A lone phenylalanine stands among the aliphatic and polar side chains of a largely helical site on MobC, a plasmid mobilization relaxosome protein from Bacillota. This site is the target of an 81-residue minibinder.

The target sequence is: MRKRNIQTNIRMTEKEIERIRKKAKRAKMTFSNYVISSALNNEVIVIDAIKDFTHQLSKVGINLNQITMLCHQGKINCVDIASVNKILKEIWEELICIRK

The starting binder is: SKLEKIIELFQEDFESLESLLEMLKEIKLSPELREFFIEVFKQIKEQFRANREELGDKLDEDFAERYEEVIDELIEALKSQ

Predicted complex (target, then binder):
Amino acid sequence: MRKRNIQTNIRMTEKEIERIRKKAKRAKMTFSNYVISSALNNEVIVIDAIKDFTHQLSKVGINLNQITMLCHQGKINCVDIASVNKILKEIWEELICIRK
Amino acid sequence: SKLEKIIELFQEDFESLESLLEMLKEIKLSPELREFFIEVFKQIKEQFRANREELGDKLDEDFAERYEEVIDELIEALKSQ
């Protein structure tokens, strides 16, 4: 296998590079080795699969809220599905920020 | 009837929860997402338990036990990733 001979550039915030540098130092690895090893060995969140999971979970929440309304004859929202969608949007935005 | 609709919705939810459990076998989530979804499933369990208490013997006991078991399995699957 040839030595690493392809260069690419990645933009990071100051907080991101500081955190990665600390992790590489703890692992006793160079910055490049740490980043490459982590990317090759870590599992990446698959956004489409998470969307499918969240969609299914939303169905459960909607039905459960409807059941609660029928049981109590009131307007009660017992499961906060909006919070599920919000956290996924925040994570998606954070992933986009890393690419910038 | 109102009771029939409630039972139908619970049955739909049970099927969806089983589907979610199967999906977790193929999805790996970040620790942050795992903690978030664990809390969501705990809320779902708490709400189901409240509805179970209110319905009493109108809700089949075996079904209710299986419903809570699937939620517990979902929580455990998230914890063990």
């Amino acid at each position: 296998m040839r030595k690493r001979n392809i260069q690419t550039n990645i933009r990071m915030t100051e907080k991101e590079i500081e955190r990665i540098r600390k992790k590489a130092k703890r692992a006793k690895m160079t910055f490049s080795n740490y980043v490459i090893s982590s990317a090759l060995n870590n599992e990446v969140i698959v956004i489409d699969a998470i969307k499918d999971f969240t969609h299914q979970l939303s169905k459960v929440g909607i039905n459960l809220n409807q059941i609660t309304m029928l049981c109590h004859q009131g307007k009660i929202n017992c499961v906060d599905i909006a919070s599920v969608n919000k956290i996924l949007k925040e994570i998606w935005e954070e992933l986009i920020c890393i690419r910038k | 009837s109102k009771l029939e609709k409630i039972i139908e919705l619970f049955q739909e939810d049970f099927e969806s929860l089983e589907s979610l459990l199967e999906m977790l076998k193929e999805i790996k989530l970040s620790p942050e997402l795992r903690e978030f979804f664990i809390e969501v499933f705990k809320q779902i369990k708490e709400q189901f338990r409240a509805n179970r208490e209110e319905l009493g013997d109108k809700l089949d006991e075996d079904f209710a036990e299986r419903y809570e078991e699937v939620i517990d399995e979902l929580i455990e699957a998230l914890k063990s990733q």

All structures and outcomes here are computed rather than measured, and each change in binding reflects how a structure prediction model rates a variant's interface. Every variant is made from, and compared with, the best design so far, called the parent.

In the starting complex, target F53 is surrounded by binder L20, M23 and L24 from the first helix, I27 from the following loop, and F37 and F41 from the second helix. The first helix also lies along target V60, N63, I67 and L70, while the second reaches target L64, V84 and I91.

The change L55V, in the binder's second helix, scores about level with the parent. Leucine rests against target C71, which the shorter valine only grazes, so close packing here appears to matter little. The starting design remains the parent.

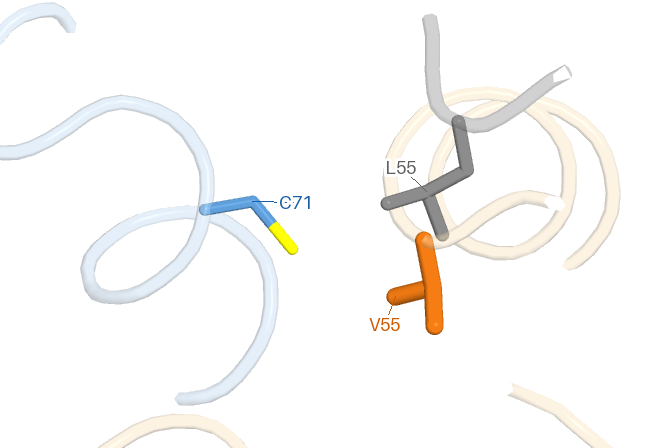
L55V beside target C71, with the old side chain in gray, the new one in orange and the target in blue. In every panel, a dashed line is a polar contact in that particular model; the text follows the consensus of the predictions, so the two can differ.

Together, I27M in the loop and Q47F in the second helix are expected to help. Methionine retains target A49 and F53 and adds I50. Phenylalanine gives up glutamine's hydrogen bond to target T68 and its contact with C78, but keeps L64 and reaches I67, V79 and I81. An aromatic ring plausibly suits this nonpolar patch better than an amide, although the pair alone cannot show which change is responsible. Both are carried forward.

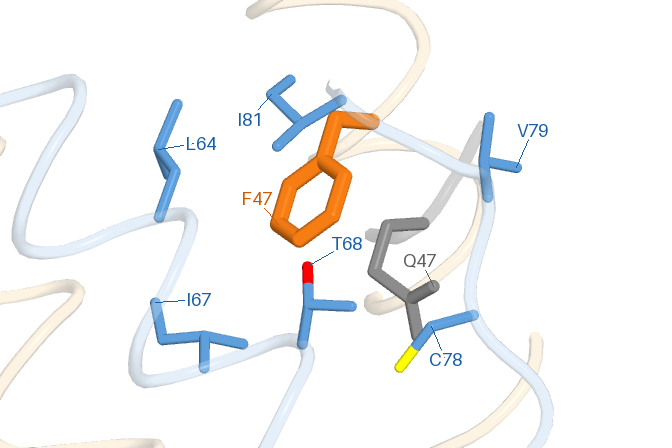
Q47F among target L64, I67, T68, C78, V79 and I81.

F36K, also in the second helix, scores above this parent and is retained. Lysine lies against target I91 as phenylalanine did, and adds a salt bridge to target E94. Its hydrocarbon stem and charged tip seem well matched to a place where nonpolar surface meets an acidic residue. Elsewhere, binder S19 gains a hydrogen bond to target Q56.

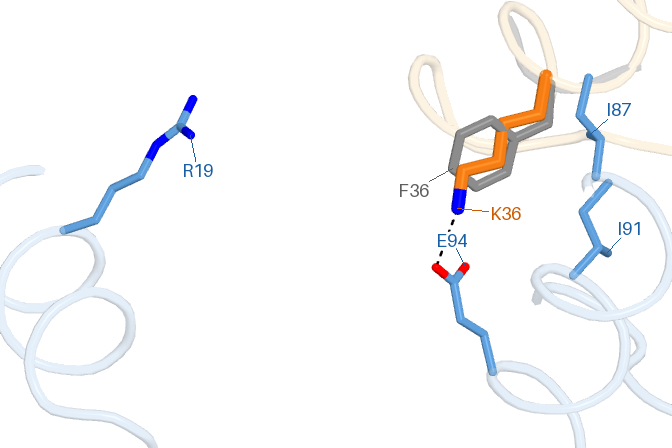
F36K with target R19, I87, I91 and E94.

Combining E32G and E54T, at opposite ends of the second helix, is expected to make little difference. Glycine removes a negative charge near target E94 but forms no stable contact of its own, and threonine takes over glutamate's packing against target I76. Relieving the apparent repulsion brings no evident benefit in this pairing, and neither change is kept.

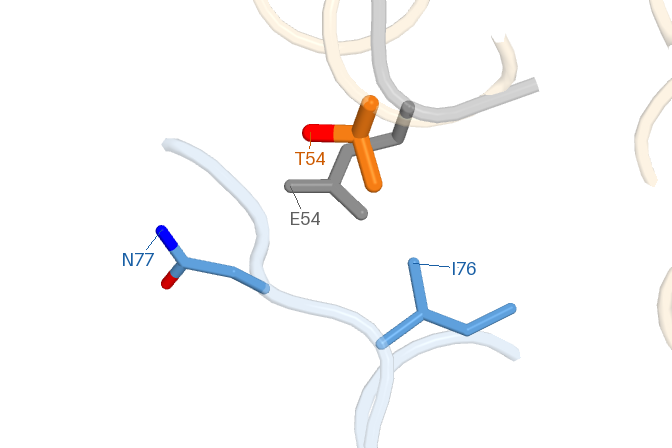
E54T beside target I76 and N77.

The reversion M27I scores on a par with the parent. Isoleucine still meets target A49 and F53, but both it and binder L33 lose touch with target I50. Those contacts thus appear dispensable, which points to Q47F as the likelier source of the earlier joint gain. Methionine stays in the parent.

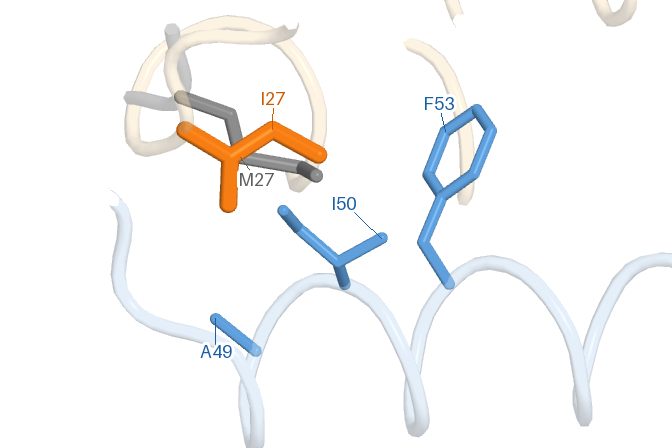
M27I against target A49, I50 and F53.

A variant carrying D13Y and M23L in the first helix scores far below the parent and is discarded. In the parent, D13 contacts target V60 and hydrogen bonds to N63, while M23 covers target D52 and F53. The variant cannot be placed reliably on the target, so its contacts are unknown. Replacing a small hydrogen-bonding residue with a bulky ring could be disruptive, but the branched leucine may also contribute.

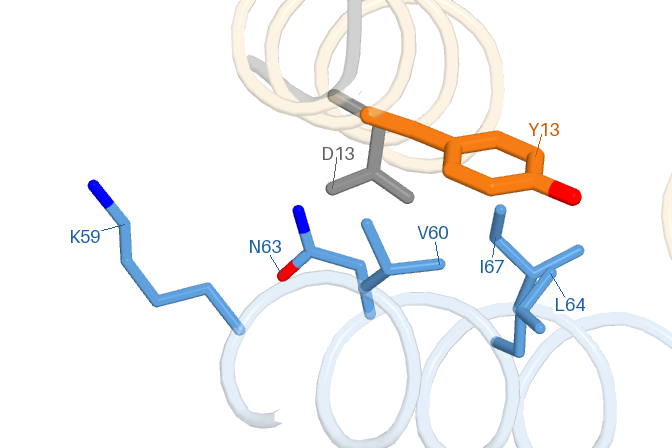
D13Y with target K59, V60, N63, L64 and I67.

With E32K and E54A, predicted binding is essentially unchanged, and the parent stands. Lysine turns the like-charge approach to target E94 into a salt bridge, while alanine largely withdraws from target I76. A gain and a loss may cancel, or both may be minor, particularly as binder K36 already pairs with that glutamate.

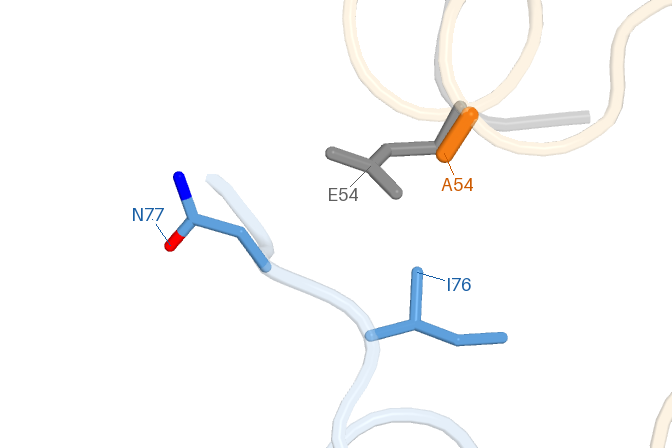
E54A beside target I76 and N77.

The loop change K28N is expected neither to help nor to hurt, and is not adopted. Lysine only skims target I45 and I50, and asparagine is similarly loose near target E43 and V46, suggesting a peripheral position. The hydrogen bond from binder S19 to target Q56 disappears without apparent cost.

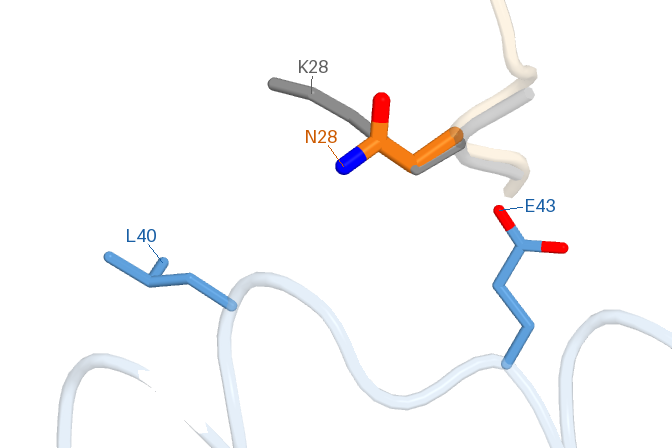
K28N near target L40 and E43.

Pairing K2M, at the start of the first helix, with E54I gives a variant that scores alongside the parent. Methionine exchanges target Q73 for L70 and G74, isoleucine maintains the contact with target I76, and binder K28 settles against target E43. Greater hydrophobicity at this edge of the site seems to offer little, and the parent is unchanged.

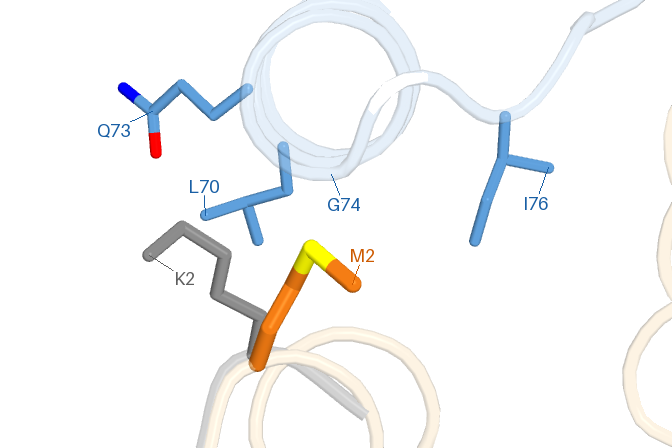
K2M with target L70, Q73, G74 and I76.

F37W, in the second helix, is expected to hurt. Phenylalanine spans target F53, L57 and I91, whereas tryptophan holds F53 and I91 but loses L57. The larger double ring probably fits less comfortably among these nonpolar side chains, and phenylalanine is retained.

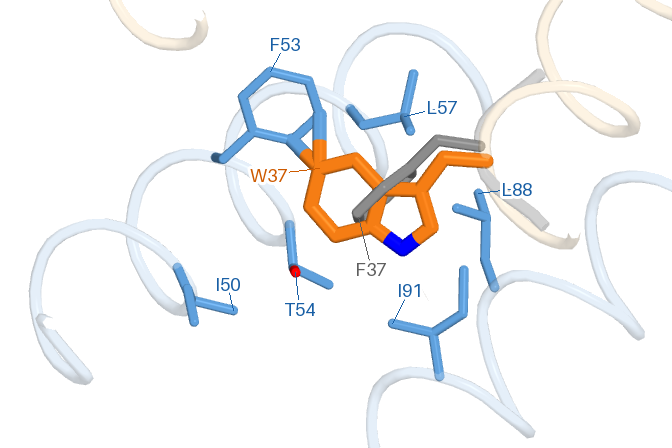
F37W among target I50, F53, T54, L57, L88 and I91.

When L9F in the first helix accompanies L33A in the second, the variant scores far below the parent. Phenylalanine preserves leucine's contacts with target N63, Q66 and I67 and adds L70. Alanine, however, abandons target I50 and I91 and merely brushes E94. Losing the leucine that links these hydrophobic residues is the more obvious explanation, though the changes are not tested separately. Both are dropped.

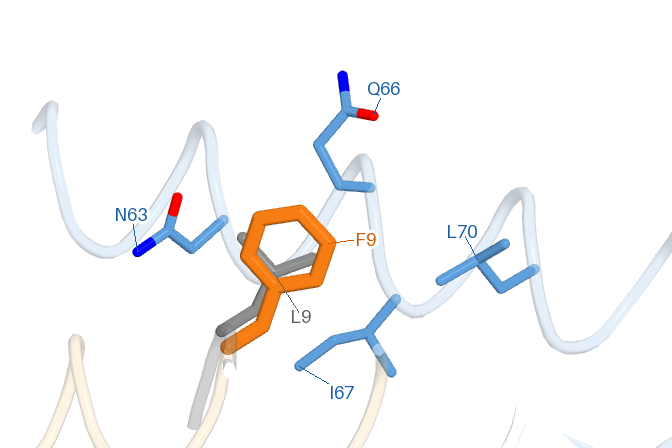
L9F against target N63, Q66, I67 and L70.

S16T in the first helix and N51Q in the second jointly score above the parent. Threonine's added methyl group turns a glancing approach to target Q56 and V60 into packing. Asparagine scarcely reaches target I67, C71 and C78, whereas the longer glutamine hydrogen bonds to the backbone of target N77. Binder F47 also gains target C78, although binder S19 and L20 release Q56. Either small extension may close a gap, and both enter the parent.

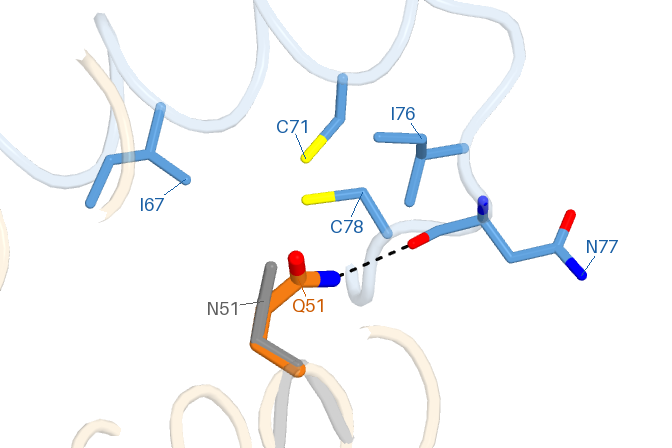
N51Q with target I67, C71, I76, N77 and C78.

Little net effect is expected from F37V with A50Y, both in the second helix, and neither is kept. Valine retains target F53 but falls short of L57 and I91, while tyrosine extends alanine's contact with target V79 to N77 and C78. The added packing may offset the loss, or position 37 may tolerate shrinking better than enlargement to tryptophan.

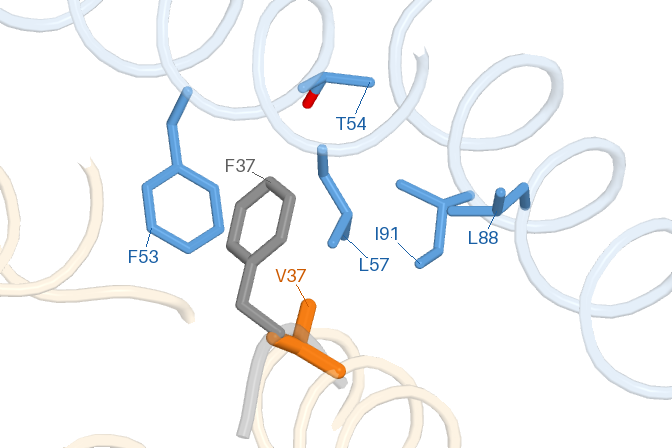
F37V among target F53, T54, L57, L88 and I91.

L9H scores about the same as the parent, which keeps its leucine. Histidine lies against the same target residues, N63, Q66 and I67, and adds a hydrogen bond to N63. This partly polar surface appears to accept either side chain, perhaps because the new bond only repays the cost of taking histidine out of water.

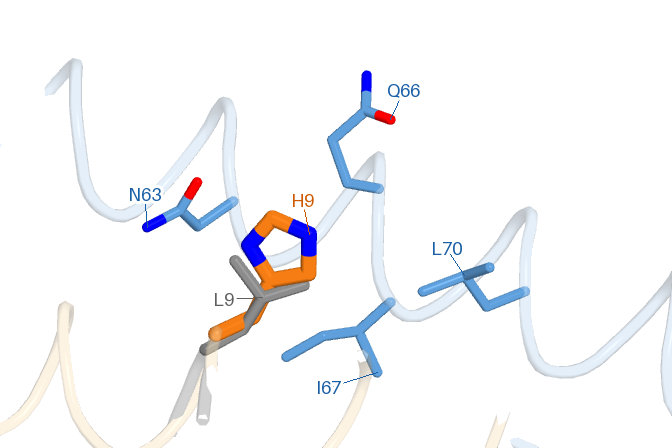
L9H against target N63, Q66, I67 and L70.

Introducing L17F in the first helix along with A50P leaves predicted binding about where it was. Phenylalanine firms up leucine's marginal contact with target V60, and proline meets target V79 as alanine does. Proline can strain a helix and might mask a small gain, but the contacts do not establish this. Neither change is carried forward.

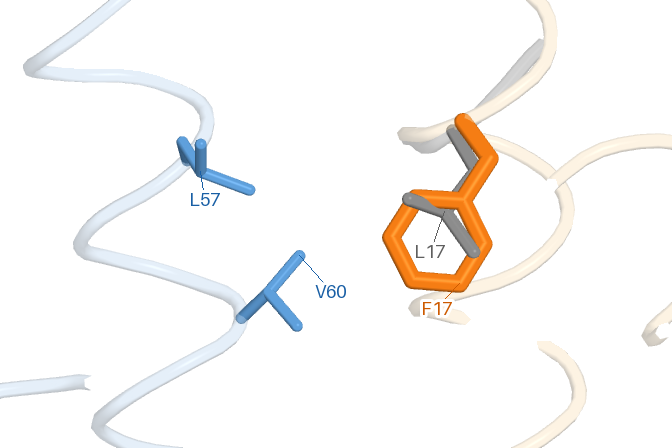
L17F beside target L57 and V60.

In the first helix, F10I is expected to be neutral. Isoleucine hardly reaches target I67, on which the ring rested, and binder I44 loses target L64. Binder F47 covers both target residues, which may explain the tolerance. The parent stays as it is.

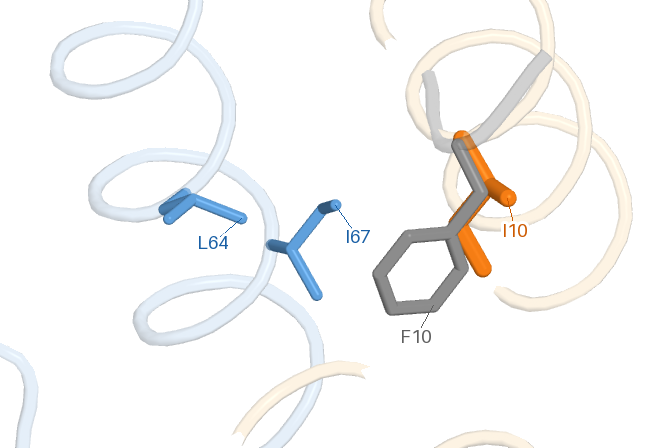
F10I beside target L64 and I67.

The F37Y variant scores level with the parent and does not replace it. Tyrosine preserves the packing against target F53, L57 and I91 and adds a hydrogen bond to T54. A single ring seems to fit where tryptophan's double ring does so poorly, but the hydroxyl brings no predicted advantage.

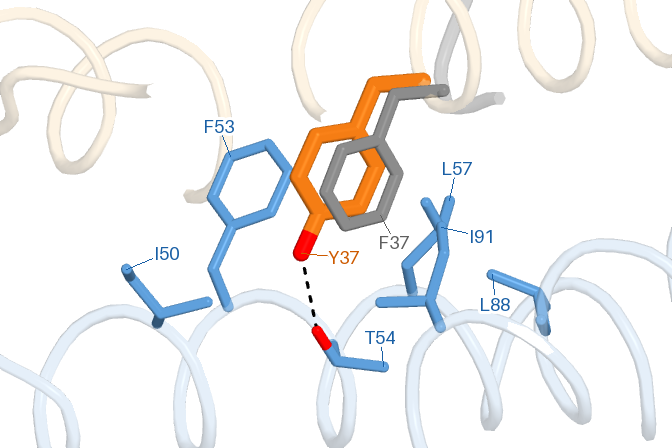
F37Y among target I50, F53, T54, L57, L88 and I91.

K28Y combined with E54L is expected to hurt, and is set aside. Tyrosine merely trades a faint contact with target E43 for one with I50. Leucine loosens glutamate's hold on target I76 and N77, while binder Q51 loses its backbone hydrogen bond and binder F47 loses target C78. Since both positions accepted other changes in an earlier parent, the penalty may come from disturbing these neighbors.

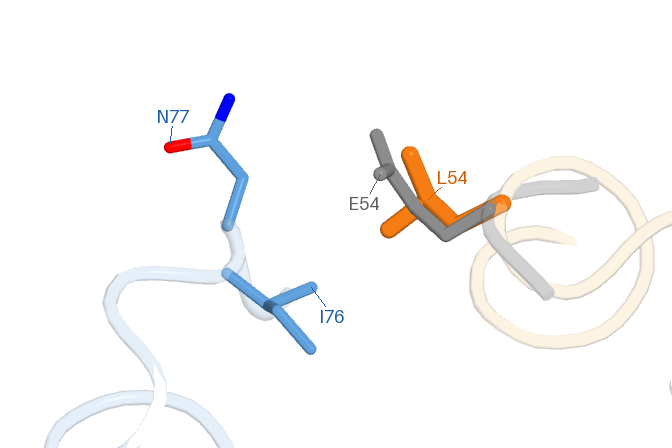
E54L beside target I76 and N77.

A variant with K28M and F47I scores below the parent and is not retained. Position 28 stays marginal, shifting from target E43 to I45. Isoleucine keeps target L64, V79 and I81 but loses I67 and C78, and binder L33 and I44 part from target I91 and L64, respectively. The ring's broader reach probably matters, although K28M cannot be excluded as a cause.

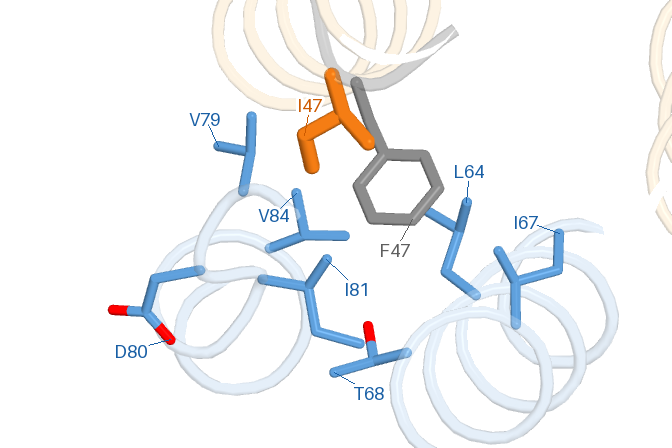
F47I among target L64, I67, T68, V79, D80, I81 and V84.

The best design overall carries S16T, I27M, F36K, Q47F and N51Q. It scores far above the starting binder, and its interface is predicted with confidence.

Its sequence is: SKLEKIIELFQEDFETLESLLEMLKEMKLSPELREKFIEVFKQIKEFFRAQREELGDKLDEDFAERYEEVIDELIEALKSQ

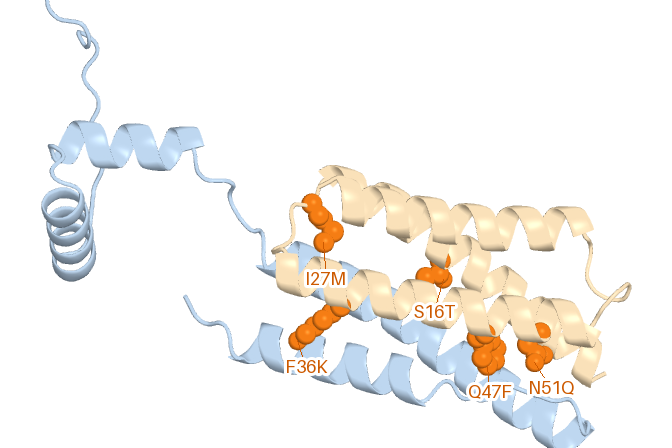
The final complex, with the target in pale blue, the binder in pale orange and side chains that differ from the start as orange spheres.

The predictions favor a binder that covers two hydrophobic regions of MobC. Around target I50, F53, L57 and I91, binder L20, M23, L24, L33, F37 and F41 supply nonpolar packing, with phenylalanine or tyrosine equally suitable at 37 and methionine or isoleucine at nearby 27. Over target L64, I67, V79 and I81, the favored residue is phenylalanine at binder position 47. Around these regions, the best design places lysine at 36 to pair with target E94, keeps aspartate at 13 against target N63, and combines threonine at 16 with a glutamine at 51 that reaches the backbone of target N77.

The predictions disfavor tryptophan at binder position 37. They also caution against D13Y with M23L, L9F with L33A, K28Y with E54L, and K28M with F47I, though each penalty is established only for the pair. Extra hydrophobicity at the rim, or an added hydrogen bond from position 9 or 37, is expected to give little, so a new contact is not in itself a sign of a better design.